The target is an archaeal YgjP-like metallopeptidase domain-containing protein.

Target sequence: MEKLKKLLIELKKEVGVDKDVKLKIVPMKEKIASLSIDTGILRLNRNVIEKLGEEELKYILLHELIHLKVNDVNHGSLFMEELEKYLEFEKTREIEIEMIKKLILEKRVR

Starting minibinder: DDDDSALGLLFQILNFLASKGMKKVLRKYRRLIKRKAKKGMSKKEIVSEVIKEMIEDAEEEEDEELLEDIAEAFRKLIQ

This is the structural model for those sequences.
């Protein structure tokens, strides 16, 4: 929790988000993370995030903060254009593929 | 159960790819799915194996479009 709060504070400054954001780490079945733009409640999937490194956690927080900044729940052109200011699309794809690989590896190690 | 969470996420990735009408891609893995099921592999193991094979194939073939489709499916799980 403290590592995530520190990352969130740093990313809010970088992205320019002044809104209050409340982190909640909860069980989730259908999402990695979800954000309510109206309330600023950011839910993180407990089982997934405990497997992730700092780079992946930063990406998830950045991703959600961009939804707040552009005030759009979708991954349209405004979202993608804003994200590109912080991460090249190829790097974003690499991070996403690595997270998928971590989900797959967890099943093997069980 | 932690296992059920990961399985649900992996199933959603496959469902998204199917919804994009990627019939040719899904057909390639249909026989893999059938073969593994016949050998008694669990649904969890089969889903993981299919996604693993898709990523490996896309990386080997340098199929940037497939890699992007897979990444997009995952991106929709971050909402």
């Amino acid at each position: 929790m403290e590592k995530l709060k520190k990352l969130l504070i740093e990313l809010k400054k970088e992205v320019g988000v002044d809104k209050d954001v409340k982190l909640k780490i909860v069980p989730m079945k259908e999402k990695i993370a979800s954000l309510s733009i109206d309330t600023g409640i950011l839910r993180l999937n407990r089982n997934v995030i405990e497997k992730l490194g700092e780079e992946e956690l930063k990406y998830i927080l950045l991703h959600e903060l961009i939804h707040l900044k552009v005030n759009d729940v979708n991954h349209g052109s405004l979202f993608m254009e804003e994200l590109e200011k912080y991460l090249e699309f190829e790097k974003t794809r690499e991070i996403e593929i690595e997270m998928i690989k971590k989900l797959i590896l967890e099943k093997r190690v069980r | 159960d932690d296992d059920d969470s990961a399985l649900g996420l992996l199933f959603q990735i496959l469902n998204f790819l199917a919804s994009k009408g990627m019939k040719k891609v899904l057909r390639k893995y249909r026989r893999l799915i059938k073969r593994k099921a016949k050998k008694g592999m669990s649904k969890k193991e089969i889903v993981s194996e299919v996604i693993k094979e898709m990523i490996e194939d896309a990386e080997e073939e340098e199929d940037e479009e497939l890699l992007e489709d897979i990444a997009e499916a995952f991106r929709k799980l971050i909402q």

Nothing here has been measured in a lab: the structures and the effect of every edit are computed predictions.

Asp2→Leu with Gly8→Lys is a probable wash for binding to the target. The binder's Asp2 hydrogen-bonds to the target's Asn47 but sits near the like charge of Glu50, and leucine gives up both. Lys8 reaches much farther than glycine, resting against the target's Lys29 and forming a salt bridge with Glu30. Gains and losses may simply cancel. The starting sequence remains the working design.

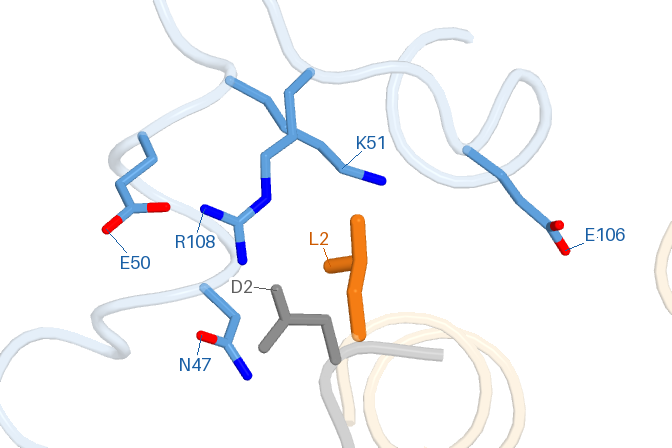
Asp2→Leu near the target's Asn47, Glu50 and Lys51, with the old side chain in gray, the new one in orange and target residues in blue. The close-ups each come from a single predicted structure, whose polar contacts are dashed; a bond that most other predictions lack is treated as absent in the text.

What Leu9→Val, Leu67→Asp and Arg75→Met produce is far weaker predicted binding. The candidate has no reliable pose, so we can only look at what was taken away. In the binder's fourth helix, Arg75 lies against the target's His63, His75 and Met80 and pairs with Glu96, a salt bridge that methionine cannot make. Leu9, in the first helix, covers the target's Glu30, Lys31, Ile32 and Leu103, while Leu67 only grazes the target. Any of these edits could be responsible.

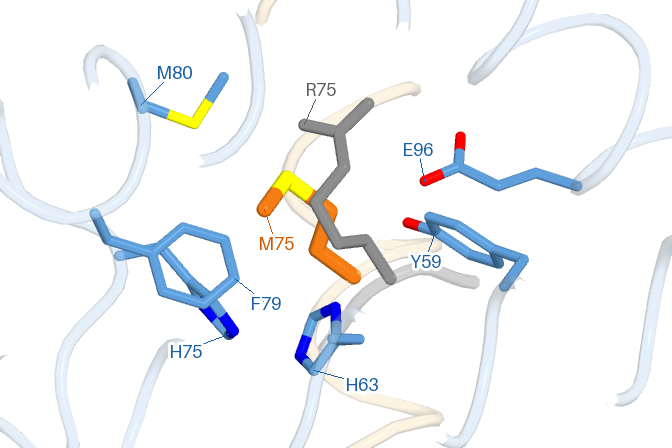
Arg75→Met among the target's His63, His75, Met80 and Glu96.

With Asp3→Gln, Leu67→Trp and Glu68→Arg, the binder is predicted to hold the target far more loosely, again without a dependable pose. The binder's Glu68 normally forms a salt bridge with the target's Arg93, so arginine here would turn attraction into repulsion. Tryptophan also adds considerable bulk next door. Removing the charge of Asp3, which lies near the target's Glu106, does not rescue the combination.

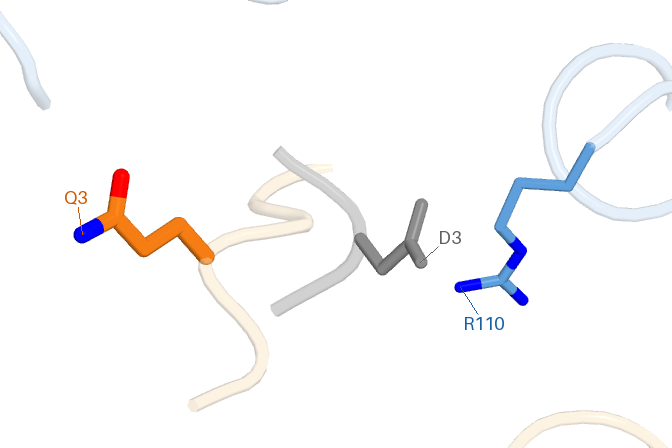
Asp3→Gln near the target's Arg110, with the candidate laid onto the working design's pose.

Asp3→Ser plus Leu77→Phe: a probable impairment. Ser3 makes no lasting contact. Phe77 keeps the backbone hydrogen bond to the target's Ile32 and adds packing against it. Elsewhere, though, the binder's Gln12 loses its hydrogen bond to the backbone of the target's Glu30, and Arg75 comes away from the target's Met80. The larger ring may buy local contact at the expense of the wider fit.

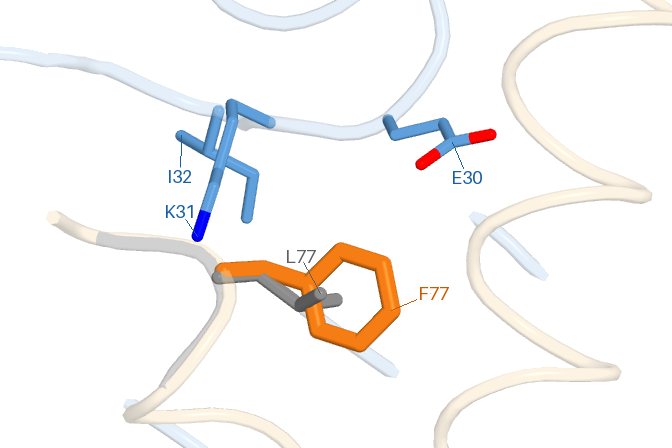
Leu77→Phe beside the target's Glu30, Lys31 and Ile32.

The predicted result of Ser48→Tyr, Glu68→Gln and Ile78→Tyr is weaker binding. Near the binder's C-terminus, Ile78 nestles among the target's Ile32, Tyr59, Ile60 and His63, with its backbone hydrogen-bonded to His63 and His75. Tyrosine finds new hydrogen bonds to the target's Tyr59 and Glu96, but loses those backbone bonds and the contact with both isoleucines. Gln68 reduces the salt bridge with the target's Arg93 to a neutral hydrogen bond. Tyr48 gains packing on the target's Ile104 and Lys107, apparently too little to compensate.

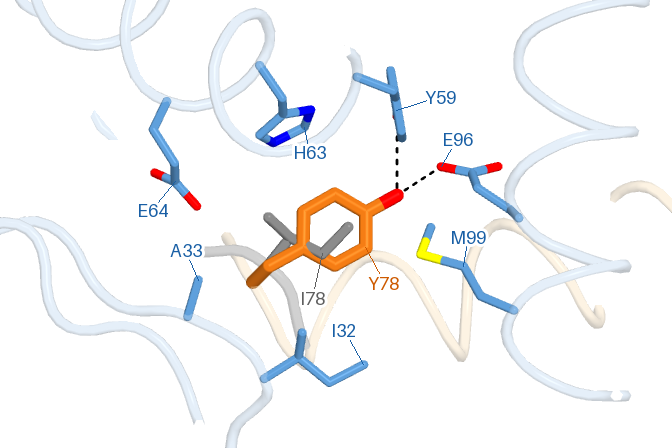
Ile78→Tyr among the target's Ile32, Tyr59, His63 and Glu96.

As for Leu7→Glu, Arg75→Ala and Lys76→His, this candidate is expected to bind more loosely. Position 7 has no steady contact in either form, and His76 gains a backbone hydrogen bond to the target's Lys31. The conspicuous change is Ala75, which is too short to fill the arginine's place and has no charge to offer the target's Glu96. The binder's Ile78 also loses its backbone bond to the target's His75, suggesting that Arg75 helps seat the tail.

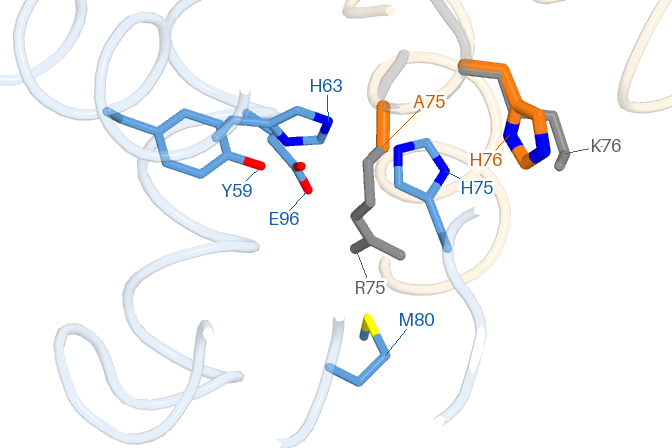
Arg75→Ala and Lys76→His, with the target's His63, His75, Met80 and Glu96.

Asp4→Glu together with Leu7→Ala is a probable improvement. Neither position touches the target steadily, before or after, so direct contacts do not explain it. Glutamate and alanine both suit helices well, and a small adjustment of the first helix is one possibility. Elsewhere, the binder's Ser48 now rests on the target's Leu105 and hydrogen-bonds to its backbone, Asp3 escapes the like charge of the target's Glu106, and Ile51 lets go of the target's Ile104. Both edits enter the working design.

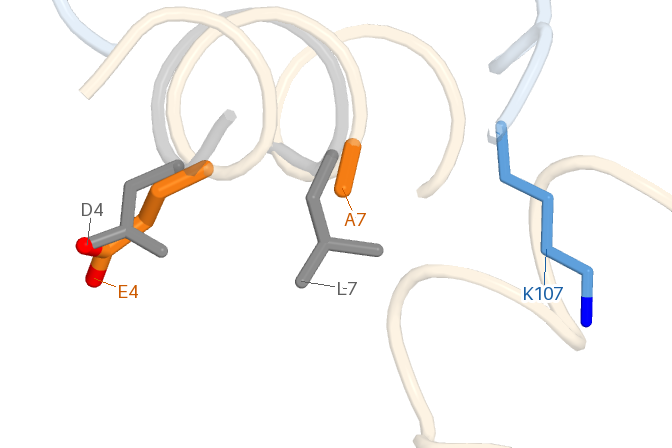
Asp4→Glu and Leu7→Ala, with the target's Lys107.

What comes of Leu9→Phe, Ile51→Met and Glu59→Met is much weaker predicted binding. Phe9 trades the target's Leu103 for Val48 and Ile104, and nearby the binder's Gln12 loses its bond to the backbone of the target's Glu30. In the third helix, Met51 makes no steady contact. Met59 lies along the target's Ile97, Lys101 and Leu105, but forfeits the salt bridge with Lys101. The added hydrophobic contact does not seem to repay the lost polar pairings.

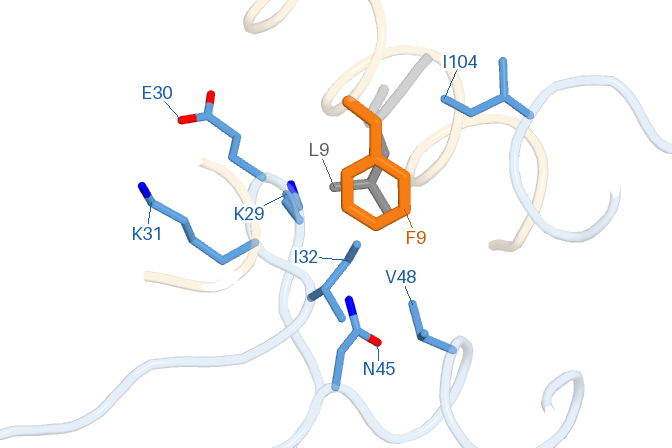
Leu9→Phe among the target's Glu30, Lys31, Ile32, Val48 and Ile104.

Given Phe74→Val and Gln79→Asn, the binder is predicted to grip the target less tightly. The ring of Phe74 spans the target's Ile32, Glu96, Met99 and Ile100, a largely hydrophobic patch, and valine falls short of Ile32 and Met99. Asn79 preserves the backbone bonds to the target's Ala33 and Glu64 and adds contact with His67. That makes the underfilled patch the likelier cause, though the edits are not tested separately.

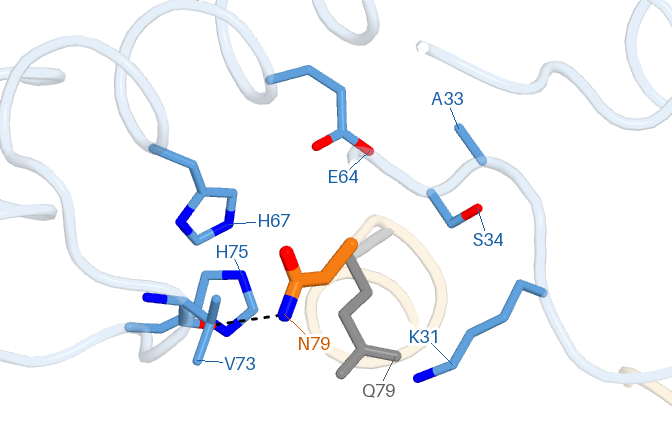
Gln79→Asn near the target's Ala33, Glu64 and His67.

Ala71→Val with Arg75→Met: probably a severe impairment. Met75 still touches the target's Glu96, but the salt bridge and the contact with the target's His75 are gone. Val71 meets the same target residues as alanine, Arg93 and Glu96, while the binder's Glu68 loses its salt bridge with Arg93. A branched side chain may be too bulky where the helix runs so close to the target, leaving it without the charge pairs on either side.

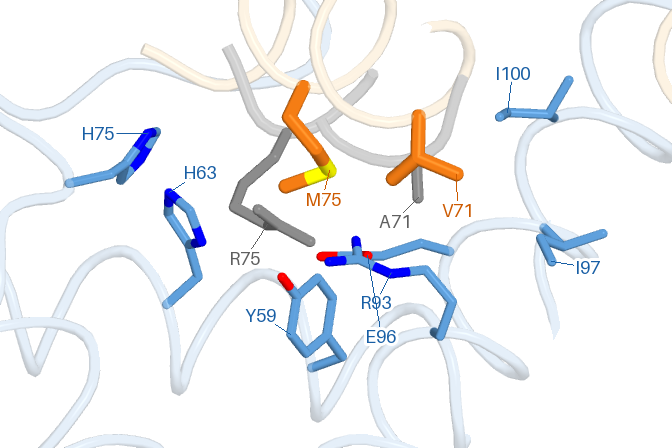
Ala71→Val and Arg75→Met facing the target's His75, Arg93 and Glu96.

Ile13→Phe, Phe74→Arg and Gln79→Thr produce far weaker predicted binding. No trustworthy pose emerges. In the working design, the binder's Ile13 and Phe74 both lean on the target's Ile100. Enlarging one and putting a charge on the other could plausibly disrupt that hydrophobic cluster. Gln79 binds through its backbone, so the effect of threonine is harder to judge.

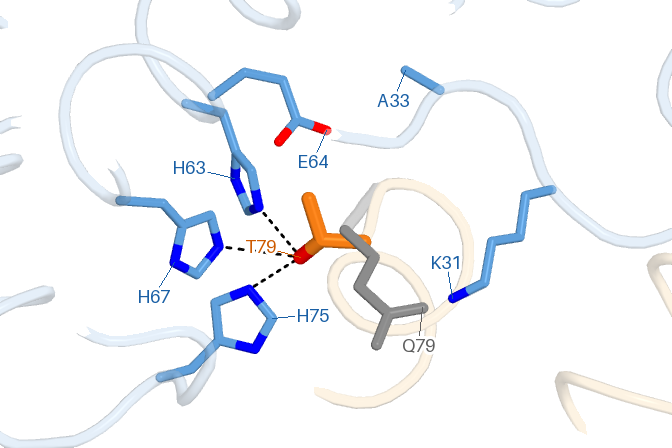
Gln79→Thr near the target's Ala33, Glu64 and His67.

For Leu10→Phe, Leu67→Glu and Arg75→Leu, the prediction is a much looser hold on the target, with no settled pose. Leu75 cannot pair with the target's Glu96, and Phe10 adds bulk where leucine meets the target's Leu103. The binder's Leu67 hardly contacts the target, yet aspartate, tryptophan and glutamate there have each accompanied the loss of a reliable pose. It may support the binder's own fold, although other suspect edits are present each time.

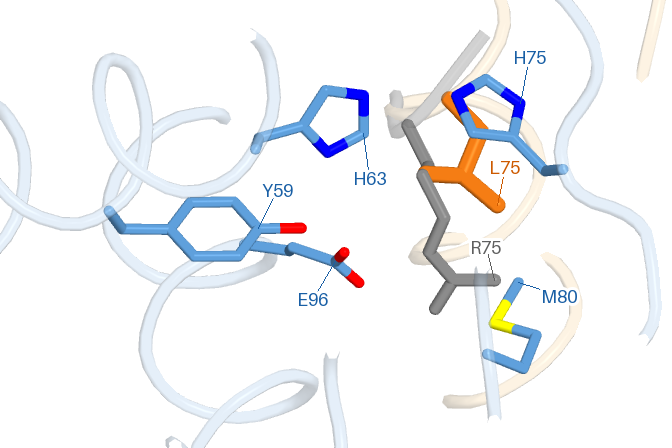
Arg75→Leu among the target's His63, His75 and Glu96.

Ser5→Asn plus Arg75→Leu is a probable impairment. Asn5 keeps serine's hydrogen bond to the backbone of the target's Met28 and adds contact with Asn47. Leu75 stays against the target's His75 but loses Glu96 altogether, and the binder's Glu68 and Ala71 also shed some packing. With position 5 giving up no contact, the missing arginine is the more natural explanation.

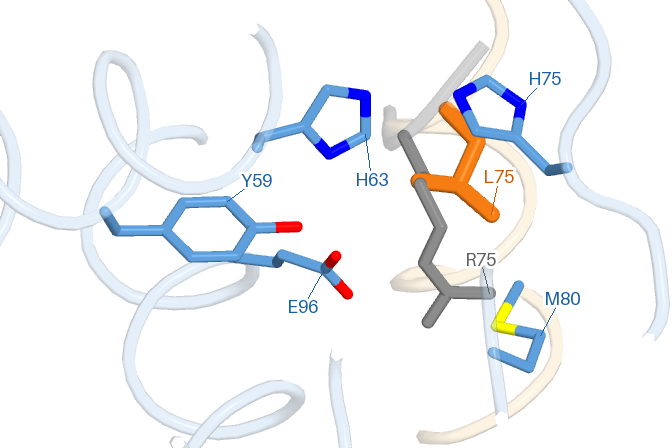
Arg75→Leu with the target's Tyr59, His75 and Glu96.

What Gln12→Tyr, Arg75→Lys and Ile78→Asp yield is far weaker computed binding. The pose is too uncertain to read. Lysine retains the positive charge but lacks arginine's flat, hydrogen-bonding tip. Aspartate would bring a charge into the space beside the target's Ile32 and Ile60, and tyrosine removes the amide that bonds to the backbone of the target's Glu30. With so much changed, we cannot tell whether lysine alone would serve.

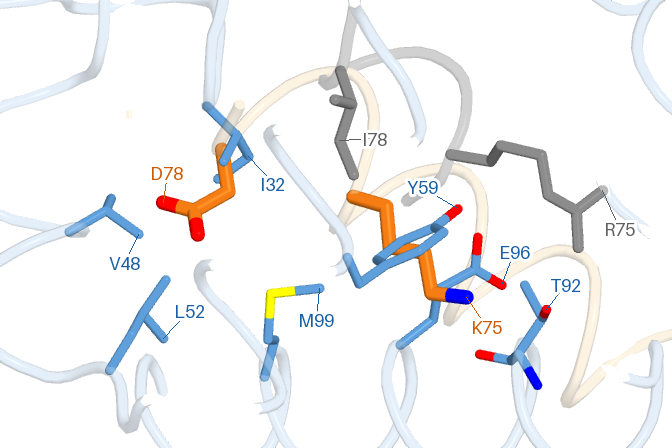
Ile78→Asp and Arg75→Lys near the target's Ile32, Tyr59 and Glu96, with the candidate laid onto the working design's pose.

With Asp2→Leu, Leu10→Ile and Ile70→Leu, the binder is expected to bind more loosely. Leu2 finds no steady partner. Ile10 keeps the target's Leu103 and adds Ile104, but Leu70 only brushes the target's Ile97, where isoleucine packed against it. The binder's Ser48 also loses its hold on the target's Leu105. Leucine and isoleucine differ only in branching, so shape may matter here as much as hydrophobicity.

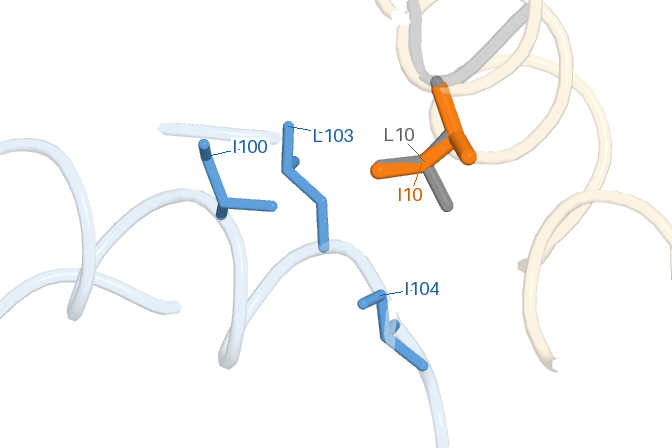
Leu10→Ile beside the target's Ile100, Leu103 and Ile104.

Asp2→Leu, Asp3→Glu and Lys52→Ala: probably a wash. This time Leu2 settles against the target's Asn47, Val48 and Lys51. Glu3 touches the target's Leu105 as aspartate did, and Ala52 still reaches the target's Ile104 despite its small size. These positions appear fairly tolerant, and the working design stays as it is.

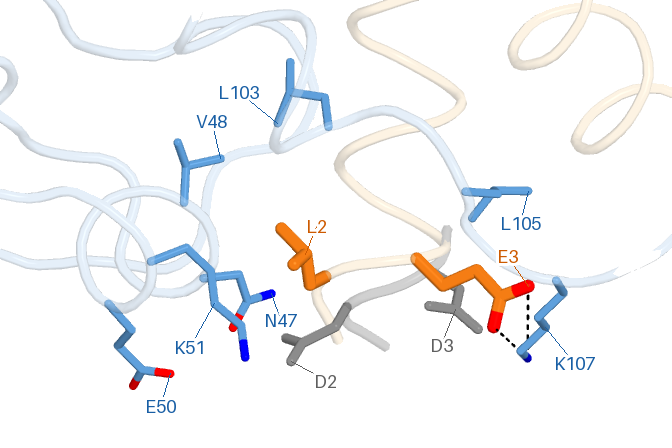
Asp2→Leu and Asp3→Glu near the target's Asn47, Val48, Lys51 and Leu105.

The product of Asp2→Ser, Lys52→Tyr and Leu77→Gln is weaker predicted binding. Locally, little looks amiss. Ser2 touches the target's Asn47, Tyr52 keeps the target's Ile104, and Gln77 extends its backbone pairing from the target's Ile32 to Ala33. However, the binder's Leu9 and Leu10 both leave the target's Leu103, and Gln12 switches from the backbone of the target's Glu30 to its side chain. A shifted first helix may be the cost, though no single edit can be blamed.

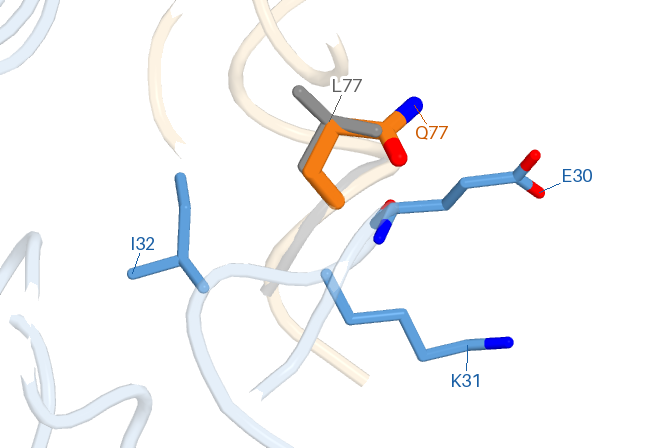
Leu77→Gln beside the target's Glu30, Lys31 and Ile32.

Carrying Ser5→Val, Ala6→Gln and Glu60→Arg, the binder is predicted to bind the target more tightly. Ala6 only touched the target's Leu103. Glutamine also lies along Lys51 and Leu105, and hydrogen-bonds to Lys51 and the backbone of Leu103. Its carbon stem and polar tip suit this mixed surface. Val5 exchanges a hydrogen bond to the backbone of the target's Met28 for packing on Asn47, and Arg60 makes no steady contact. Gln6 is the likeliest contributor, but the gain belongs to the set, and all of it joins the working design.

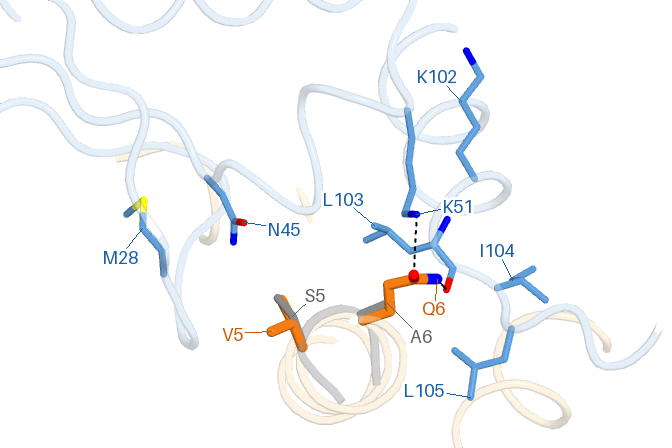
Ser5→Val and Ala6→Gln near the target's Met28, Lys51, Leu103 and Leu105.

That candidate is the best overall, with a confidently modelled interface and better predicted binding than the start. It carries Asp4→Glu, Ser5→Val, Ala6→Gln, Leu7→Ala and Glu60→Arg.

Final sequence: DDDEVQAGLLFQILNFLASKGMKKVLRKYRRLIKRKAKKGMSKKEIVSEVIKEMIEDAEREEDEELLEDIAEAFRKLIQ

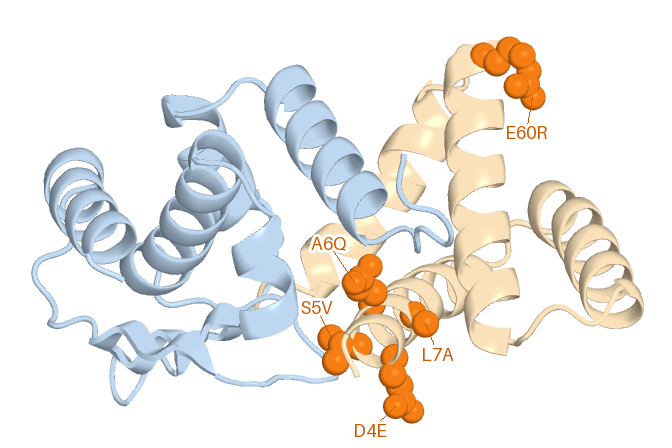
The final complex, with the target in pale blue, the binder in pale orange and the side chains that differ from the start as orange spheres.

For this target, the predictions favor a well-fitted hydrophobic center. The binder's Phe74 supplies a large ring for the target's Ile32, Met99 and Ile100, and Ile78 a compact nonpolar side chain for the target's Ile32, Ile60 and His63. The binder's Leu9, Leu10, Ile13 and Ile70 cover the target's Leu103, Ile100 and Ile97, with a small alanine at position 71 where the helix comes close.

Around that center, they favor matched charges: the binder's Arg75 with the target's Glu96, Glu68 with the target's Arg93, and Glu59 with the target's Lys101. Every candidate that replaces Arg75 fares worse, though always alongside other edits. The binder's tail should stay free to pair its backbone with the target's Ile32 and Ala33, while Gln12 and Ser48 bond to the target's backbone at Glu30 and Leu105.

The predictions disfavor breaking those salt bridges, putting charges at binder positions 67, 74 or 78, and swapping well-seated aliphatic side chains for aromatic rings. The room for improvement appears to lie near the start of the first helix, where a long polar side chain at position 6 can both pack against the target and hydrogen-bond to it while leaving the center intact.